Target, a poly [ADP-ribose] polymerase from Bdelloidea, possibly a single domain of it: MIAKGCTGQNPNERELFHGTKGDATDSILENGFDDRNYAKGNWGHGAYFADNPVVSHFYTSRDPIDQTRIMYYNKVLLGNEHILQEINRELDSAPKGYHSTHGKYPGNPMSDEYVVYRYAQALPYLKITYKG

Starting antibody Fv, numbered sequentially along each chain: VH: EVQLVESGGGLVQPGGSLRLSCAASGFTFSDSNMNWVRQAPGKGLEWVGQIFNKKYDYTTHYAESVKGRFTISRDDSKNSLYLQMNSLKTEDTAVYYCARNELYLNSMDYWGQGTTVTVSS VL: DIVMTQTPLSLSVTPGQPASISCKSSQSLPDRSPFAVLNWVLQKPGQSPQRLIYEYSKRASGVPDRFSGSGSGTDFTLKISRVEAEDVGVYYCMQSFRRKTFGQGTKLEIK

The predicted pose of the binder on its target:
Amino acid sequence: MIAKGCTGQNPNERELFHGTKGDATDSILENGFDDRNYAKGNWGHGAYFADNPVVSHFYTSRDPIDQTRIMYYNKVLLGNEHILQEINRELDSAPKGYHSTHGKYPGNPMSDEYVVYRYAQALPYLKITYKG
Amino acid sequence: EVQLVESGGGLVQPGGSLRLSCAASGFTFSDSNMNWVRQAPGKGLEWVGQIFNKKYDYTTHYAESVKGRFTISRDDSKNSLYLQMNSLKTEDTAVYYCARNELYLNSMDYWGQGTTVTVSS
Amino acid sequence: DIVMTQTPLSLSVTPGQPASISCKSSQSLPDRSPFAVLNWVLQKPGQSPQRLIYEYSKRASGVPDRFSGSGSGTDFTLKISRVEAEDVGVYYCMQSFRRKTFGQGTKLEIK
């Protein structure tokens, strides 16, 4: 998948998890990841992805009727990643020259978060419904 | 049943070396990230270091007090974790525990029984 | 390294009464971290340490609901609503944001 604004190549596309609250599920399927589905977290206001599903689980909520949670597995265009090791909750875009941020918890490489700030950088392709 | 069994402790002189082993069973060791933690006599817990699994390139981290002297390694085919301790000091005297992180977390959910290292003249 | 400071270092409690242990980090720990960057560990007399609380407030399997963790930023608290004789031991907080460091431990005894 080549996102708008790329040079016609997809340099650094990854398959990553995204957890969501139940009320955002239909919006993600219809519209993809736009600012209605952004979270404000340790790396700013954007769409949060992880290679560890436990990270993405943190962002889910239990459906009040059937007790299920929703997670998506996605193709995410990361491009040039800007590495962050210091919390910066005020970001609303990747820094100039970058297409995403890669938030690291220095003693916790399995807790890495990947954040994109522009719509059309991610494509959901697998919906995972689970209890937990 | 998850089991972690440390071995290799003993008496060693300052400046000496010792290699500790931790035998794991009851879980998929190769998926787990592992820690060494020590406790000097009558004192609190001190984290020694950690080693991540193959997905994270077996990356290691060490407490500053042991960096450069201790090396953590693992052999996934033998379900074993190791601690090579060189240039030992009397302040390294402790019970040494291996501890497993819960899968996908950086939280130690199982600890072994410990093995005692005494560094004394 | 991030220093974890516990207070009190020793606590003597009548059975059935509440207990509270404070843990303060030298740096702010990440809010909304999806991982257990703040943990509580219990070491009962003569035993290996065991996990009590992870992810600030989640109880480990088999831990009674009289144990609760709370806090954010630099200030964290472990509470026991009703201390029982089996709760005797040394309680450690531990951060796992930058490497790992334990607090000094808080010894809980029954009066």
């Amino acid at each position: 998948m080549i996102a708008k604004g790329c040079t016609g190549q997809n340099p650094n596309e990854r398959e990553l998890f995204h957890g969501t609250k139940g009320d955002a599920t239909d919006s993600i399927l219809e519209n993809g990841f736009d600012d209605r589905n952004y979270a404000k977290g340790n790396w700013g206001h954007g769409a949060y992805f992880a290679d560890n599903p436990v990270v993405s689980h943190f962002y889910t909520s239990r459906d009040p009727i059937d007790q299920t949670r929703i997670m998506y597995y996605n193709k995410v265009l990361l491009g040039n990643e800007h590495i962050l090791q210091e919390i910066n909750r005020e970001l609303d875009s990747a820094p100039k020259g970058y297409h995403s941020t890669h938030g690291k918890y220095p003693g916790n490489p399995m807790s890495d978060e990947y954040v994109v700030y522009r719509y059309a950088q991610a494509l959901p392709y697998l919906k995972i419904t689970y209890k937990g | 049943e998850v089991q972690l069994v440390e071995s290799g402790g003993g008496l060693v002189q300052p400046g000496g070396s010792l290699r500790l082993s931790c035998a794991a069973s009851g879980f998929t060791f190769s998926d787990s990230n592992m820690n060494w933690v020590r406790q000097a006599p009558g004192k609190g817990l001190e984290w020694v270091g950690q080693i991540f699994n193959k997905k994270y390139d077996y990356t290691t981290h060490y407490a500053e007090s042991v960096k450069g002297r201790f090396t953590i390694s693992r052999d996934d085919s033998k379900n074993s974790l190791y601690l090579q301790m060189n240039s030992l000091k009397t302040e390294d005297t402790a019970v040494y525990y291996c501890a497993r992180n819960e899968l996908y977390l950086n939280s130690m959910d199982y600890w072994g029984q410990g093995t005692t290292v005494t560094v004394s003249s | 390294d991030i220093v974890m400071t516990q207070t009190p270092l020793s606590l003597s409690v009548t059975p059935g009464q509440p207990a509270s242990i404070s843990c303060k980090s030298s740096q702010s720990l990440p809010d909304r971290s999806p991982f257990a960057v703040l943990n509580w560990v219990l070491q009962k007399p003569g035993q290996s340490p065991q996990r009590l609380i992870y992810e600030y407030s989640k109880r480990a399997s088999g831990v009674p609901d009289r144990f609760s963790g709370s806090g954010s930023g630099t200030d964290f608290t472990l509470k026991i609503s009703r201390v029982e004789a089996e709760d005797v031991g040394v309680y450690y907080c531990m951060q796992s944001f930058r490497r790992k460091t334990f607090g000094q431990g808080t010894k809980l005894e029954i009066k």

The site combines a helical patch (Val54, Val55, Phe58, Tyr59) with loops bearing Lys40 and Asn42, Gln85 to Arg89, and Lys104 to Ser111. All structures and binding changes described here are computed, not measured.

At the start, heavy-chain Phe52 and Tyr56 rest on target Pro109, while heavy-chain Gln50 and Asn106 and light-chain Phe97 hydrogen-bond to the backbone of target Gly107. Light-chain Pro34 and Phe35 cover the helical patch. Light-chain Asp31 and Arg98 form salt bridges with target Arg89 and Glu86, respectively.

## Trial 1

Heavy-chain Y104V with light-chain D31R leaves predicted binding about unchanged. Valine keeps the tyrosine's contact with target Val54, reaches Met110 and adds a backbone hydrogen bond to Asn108. Arginine gives up the aspartate's bonds to target Asn42 and Arg89. Gains and losses may cancel, and the starting design remains the current lead.

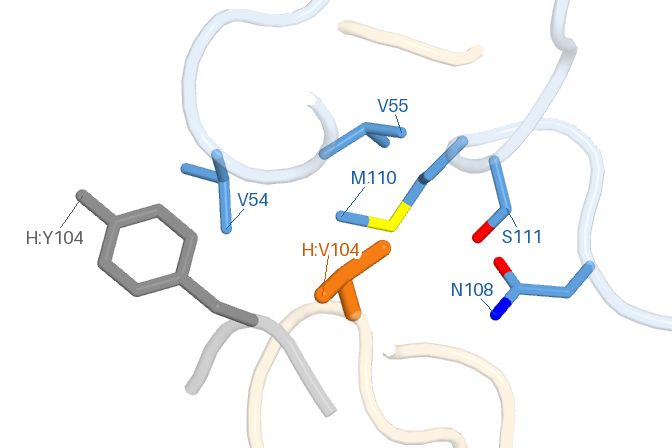
Heavy-chain Y104V near target Val54, Asn108 and Met110, with the old binder overlaid on the new pose, the old side chain gray, the new one orange and target residues blue. Dashes in these pictures mark polar contacts in a single prediction; the discussion ignores those that don't recur across predictions.

## Trial 2

With heavy-chain Q50S and light-chain D31E, predicted binding is much the same. The shorter serine loses the hydrogen bond to target Gly107, and the glutamate only grazes target Phe58, leaving Asn42 and Arg89. These polar links appear dispensable here.

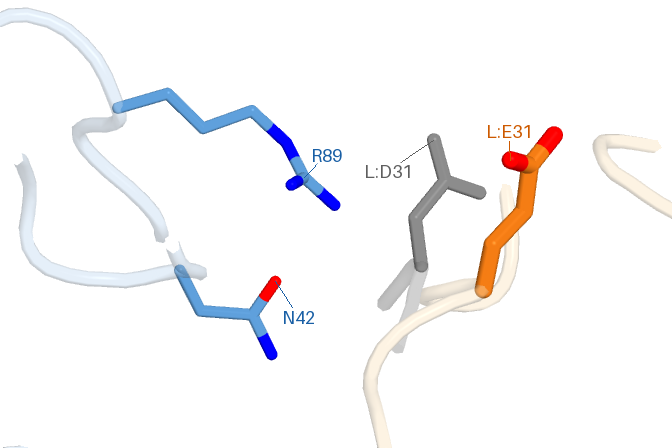
Light-chain D31E beside target Asn42 and Arg89.

## Trial 3

Heavy-chain N106G with light-chain D31P and R32N is predicted to bind far more weakly. The original residues bond to target Gly107 and Asn108, Asn42 and Arg89, and Lys40, respectively. The variant cannot be placed reliably, so its contacts are unknown. Glycine removes a bonding side chain and proline restricts the backbone, either of which could unsettle a loop.

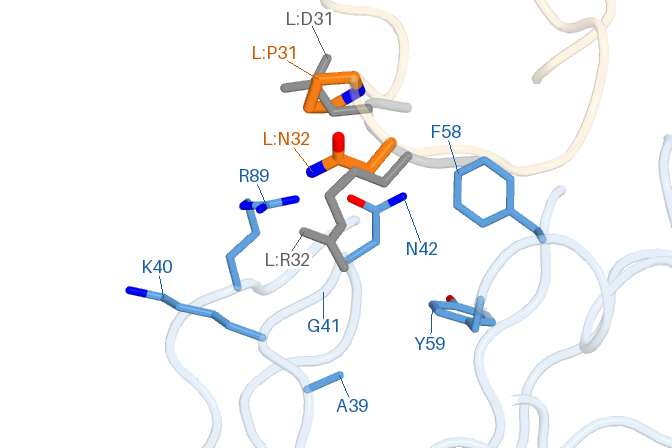
Light-chain D31P and R32N among target Lys40, Asn42, Phe58 and Arg89.

## Trial 4

Heavy-chain N101R and Y104M reduce predicted binding. Asn101 has no lasting target contact, whereas Tyr104 lies against target Val54. The new pose is uncertain. Since valine is tolerated at 104 in trial 1, the bulky, charged arginine is a plausible cause, though it is not tested alone.

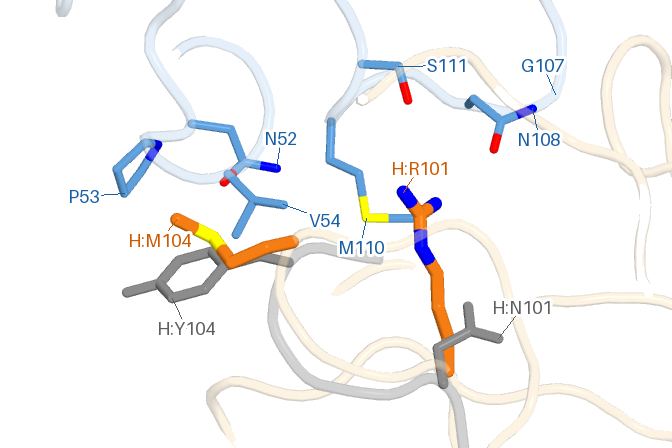
Heavy-chain N101R and Y104M, overlaid on the earlier pose, near target Val54, Asn108 and Met110.

## Trial 5

Predicted binding is essentially unchanged by heavy-chain Y104F and L105I. Phenylalanine meets target Val54 as tyrosine does, suggesting that the hydroxyl adds little. Isoleucine loses the leucine's faint contacts with target Val54 and Met110.

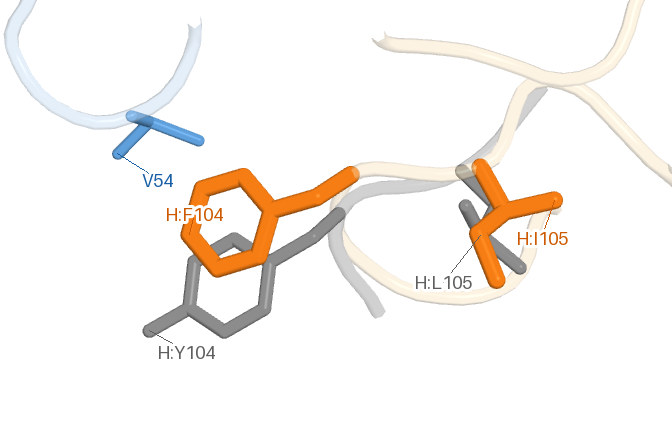
Heavy-chain Y104F and L105I at target Val54, with the old binder overlaid on the new pose.

## Trial 6

Heavy-chain S32Y with light-chain A60D and R98K makes no clear difference to predicted binding. The first two positions engage the target neither before nor after. Lysine only brushes target Gln85, Glu86 and Pro106, where arginine supplies a hydrogen bond, a salt bridge and packing. Losing these carries no evident net cost.

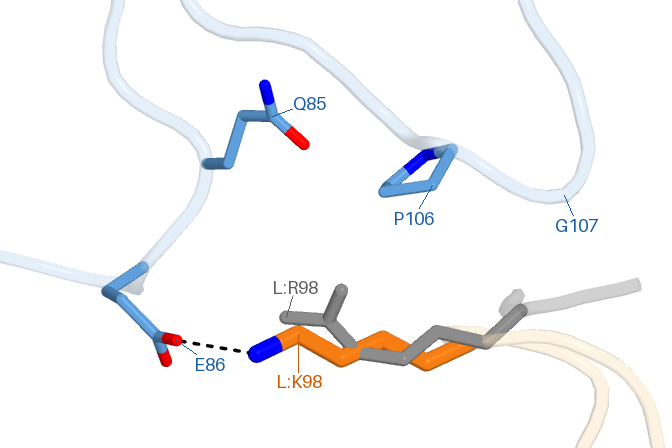
Light-chain R98K near target Gln85, Glu86 and Pro106.

## Trial 7

Heavy-chain K55D and light-chain D31E improve predicted binding. The glutamate retains the backbone hydrogen bond to target Asn42 and the salt bridge with Arg89, and its longer chain also lies against that arginine. Heavy-chain position 55 trades a glancing contact with target Asp51 for one with Met110.

Elsewhere, the light chain loses contacts with target Lys40, Val55 and Met110. The added packing may outweigh these, but D31E brings no gain in trial 2, so it cannot take sole credit. Both mutations pass into the current lead.

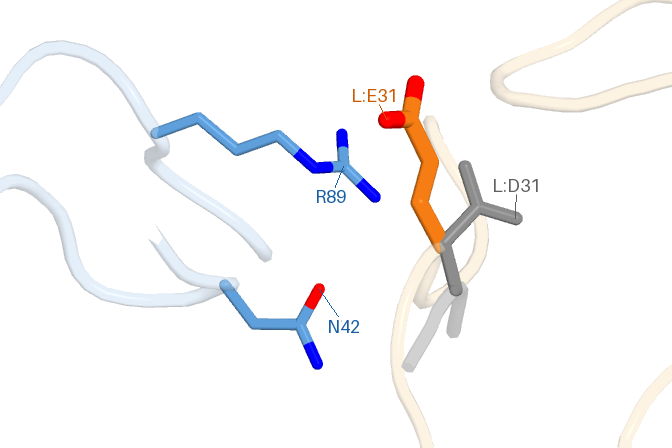
Light-chain D31E with target Asn42 and Arg89.

## Trial 8

The variant carrying heavy-chain D57S and light-chain S33T and R98K is predicted to bind worse than the current lead. Position 57 stays out of steady contact. Position 33 moves from skimming target Phe58 to resting on Tyr105. Lysine exchanges a hydrogen bond to target Gln85 for a salt bridge with Glu86 and contact with Pro106. These apparently favorable contacts do not explain the loss.

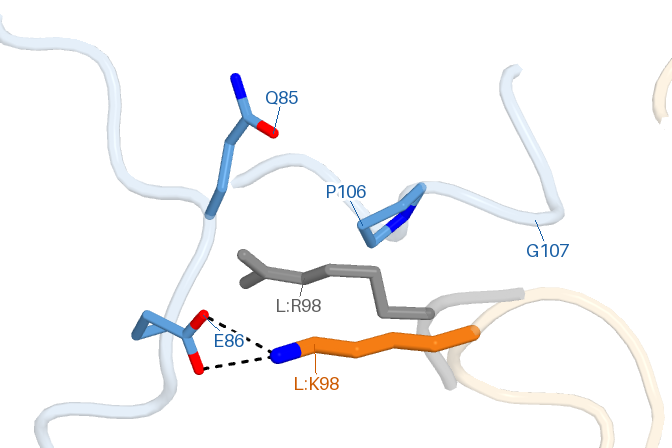
Light-chain R98K alongside target Gln85, Glu86, Pro106 and Gly107.

## Trial 9

Predicted binding is weaker with light-chain E31D and R99G. Aspartate keeps the salt bridge to target Arg89 but loses the packing against it and the bond to Asn42. The contacts surrendered in trial 7 return, while light-chain Phe97 leaves target Pro106. The result fits a preference for glutamate, although the glycine, now just reaching target Pro106 and Gly107, may also loosen its loop.

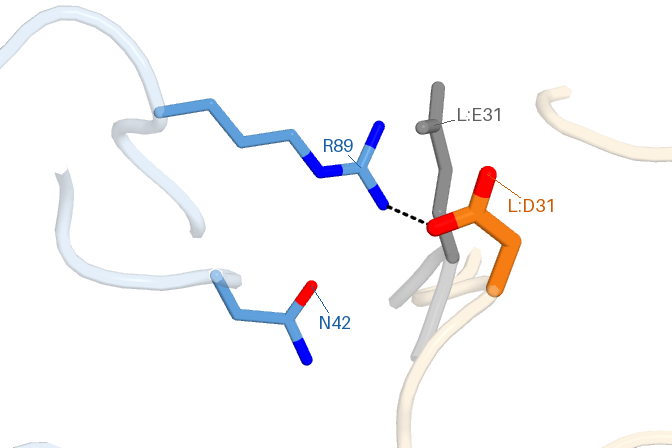
Light-chain E31D beside target Asn42 and Arg89.

## Trial 10

Heavy-chain N106L with light-chain R32Q sharply reduces predicted binding. In the current lead, the asparagine hydrogen-bonds to target Gly107, and the arginine lies across target Phe58 and Tyr59, bonding to the latter. No dependable pose emerges. Leucine's side chain cannot hydrogen-bond, and glutamine lacks arginine's reach and charge, so either could be responsible.

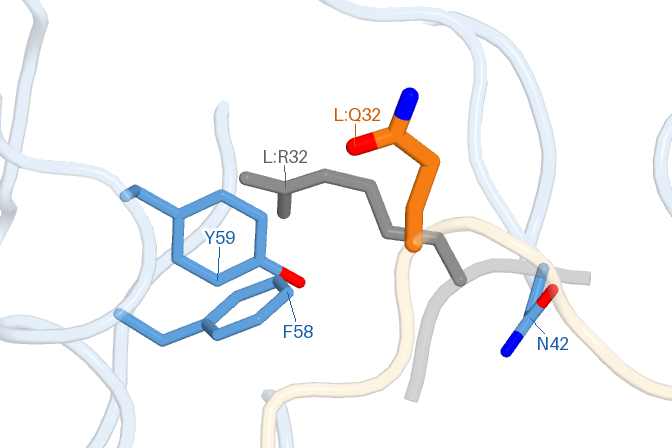
Light-chain R32Q near target Asn42, Phe58 and Tyr59.

## Trial 11

Heavy-chain S32A and L105I, together with light-chain S33T, give weaker predicted binding. Of the original residues, only light-chain Ser33 touches the target, lightly, at Phe58. The variant's placement is unresolved, and the contacts offer no explanation.

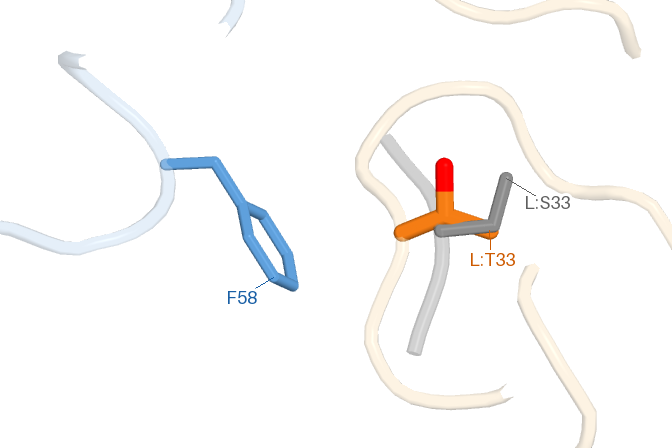
Light-chain S33T beside target Phe58.

## Trial 12

With just heavy-chain L105I and light-chain S33T, the antibody is predicted to bind far worse than the current lead. Again, little direct contact is at stake and the pose is uncertain. Both mutations add a branch next to the backbone, which might distort the loops. Why the loss is milder with heavy-chain S32A is unclear.

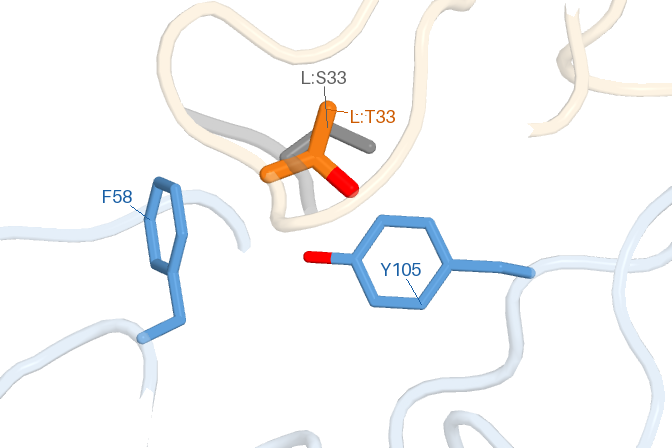
Light-chain S33T with target Phe58 and Tyr105.

## Trial 13

Light-chain P30E and F97S greatly weaken predicted binding. Both original residues lie against target Ile87 and Tyr105, and the phenylalanine also covers Pro106. The new contacts cannot be assigned, but a charged side chain and a small polar one probably suit this largely nonpolar surface poorly.

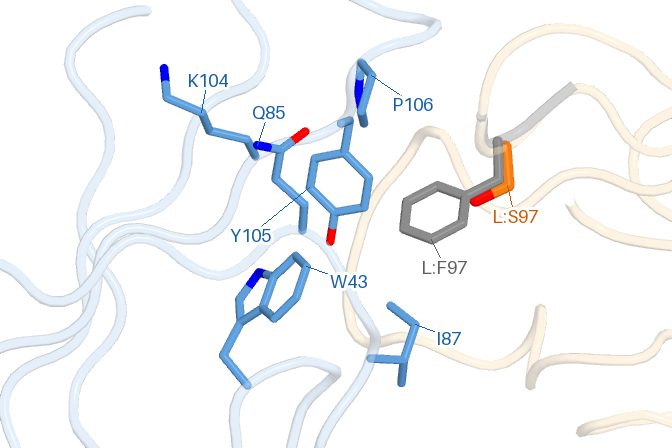
Light-chain F97S, overlaid on the earlier pose, near target Ile87, Tyr105 and Pro106.

## Trial 14

Predicted binding is much reduced by heavy-chain F52D and light-chain E31W. Aspartate replaces the ring resting on target Pro109, and tryptophan removes the charge paired with target Arg89. Either mismatch could matter, and there is no trustworthy pose to distinguish them.

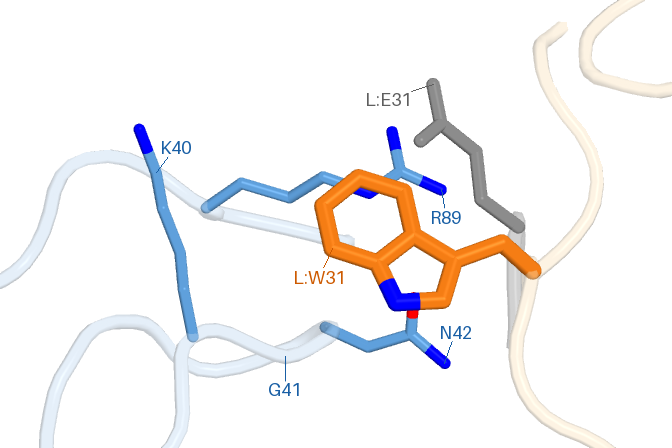
Light-chain E31W among target Lys40, Asn42 and Arg89.

## Trial 15

Heavy-chain N53S with light-chain V37S and R98K is predicted to bind far more tightly. Position 53 has no steady contact either way, position 37 loses a marginal one with target Asn108, and lysine preserves arginine's hydrogen bond to the backbone of target Gln85.

These contacts do not account for the gain. Because R98K also appears in unchanged and weaker variants, the serines may help by letting the loops settle, but no mutation is isolated. All three join the current lead.

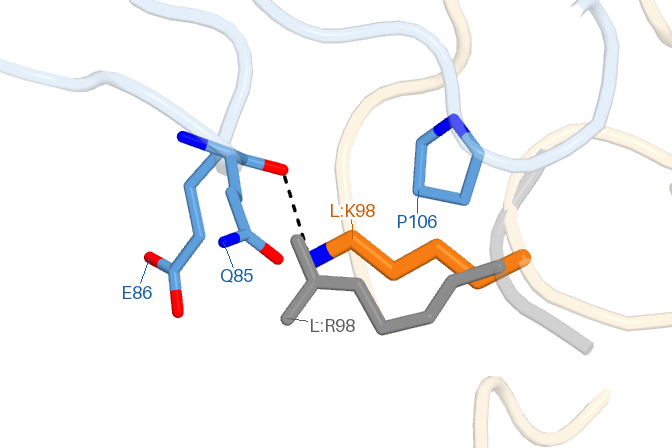
Light-chain R98K beside target Gln85, Glu86 and Pro106.

## Trial 16

Heavy-chain L105I and light-chain F97Y make predicted binding far weaker. Tyrosine keeps the phenylalanine's contacts with target Ile87, Tyr105, Pro106 and Gly107, while isoleucine loses a slight touch on target Asn108. Light-chain Ser28 also parts from target Ile87, and light-chain Lys98 from target Gln85. The added hydroxyl may displace its neighbors, though L105I, tolerated only in trial 5, could contribute.

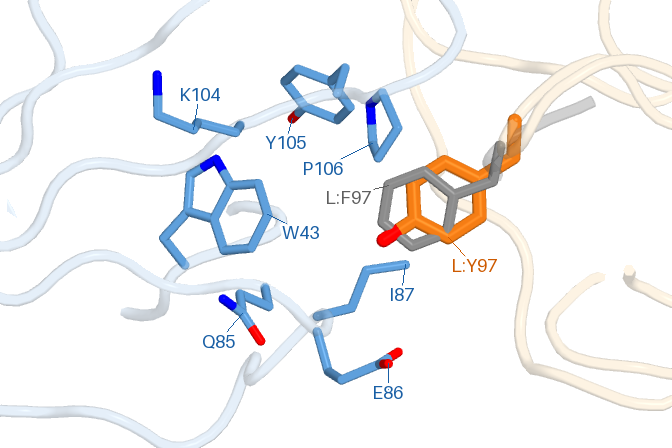
Light-chain F97Y among target Gln85, Ile87, Tyr105 and Pro106.

## The resulting design

The best design comes from trial 15 and is predicted to bind far better than the start, with moderate confidence in its modelled interface. It carries heavy-chain N53S and K55D and light-chain D31E, V37S and R98K.

Its sequence: VH: EVQLVESGGGLVQPGGSLRLSCAASGFTFSDSNMNWVRQAPGKGLEWVGQIFSKDYDYTTHYAESVKGRFTISRDDSKNSLYLQMNSLKTEDTAVYYCARNELYLNSMDYWGQGTTVTVSS VL: DIVMTQTPLSLSVTPGQPASISCKSSQSLPERSPFASLNWVLQKPGQSPQRLIYEYSKRASGVPDRFSGSGSGTDFTLKISRVEAEDVGVYYCMQSFKRKTFGQGTKLEIK

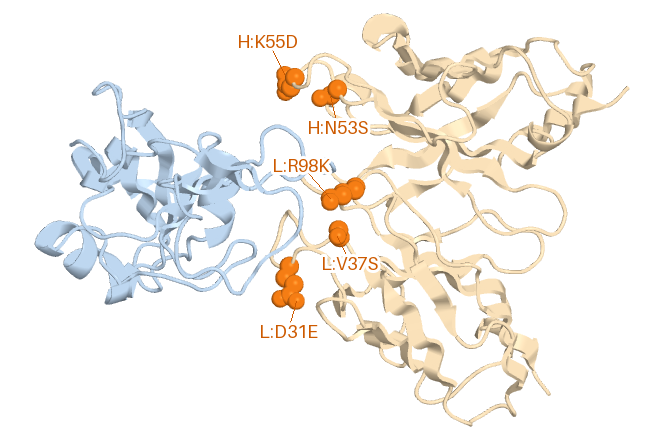
The final complex, with the target pale blue, the binder pale orange and the side chains that differ from the start as orange spheres.

The predictions favor nonpolar rings over the target's loops: light-chain Pro30 and Phe97 on Ile87 and Tyr105, and heavy-chain Phe52 and Tyr56 on Pro109. Light-chain Arg32 to Phe35 cover the target's helical patch, beside heavy-chain position 104, where tyrosine, phenylalanine or valine can meet target Val54.

Among polar residues, they favor heavy-chain Asn106 at the backbone of target Gly107, light-chain Glu31 against target Arg89, and lysine or arginine at light-chain 98 near target Gln85. Serines at heavy-chain 53 and light-chain 37 accompany the largest predicted gain without steady target contact.

The mutations to avoid are known only from combinations. The predictions disfavor polar replacements for light-chain Pro30 and Phe97 or heavy-chain Phe52, replacing heavy-chain Asn106 and light-chain Arg32 together, and pairing heavy-chain Ile105 with light-chain Thr33.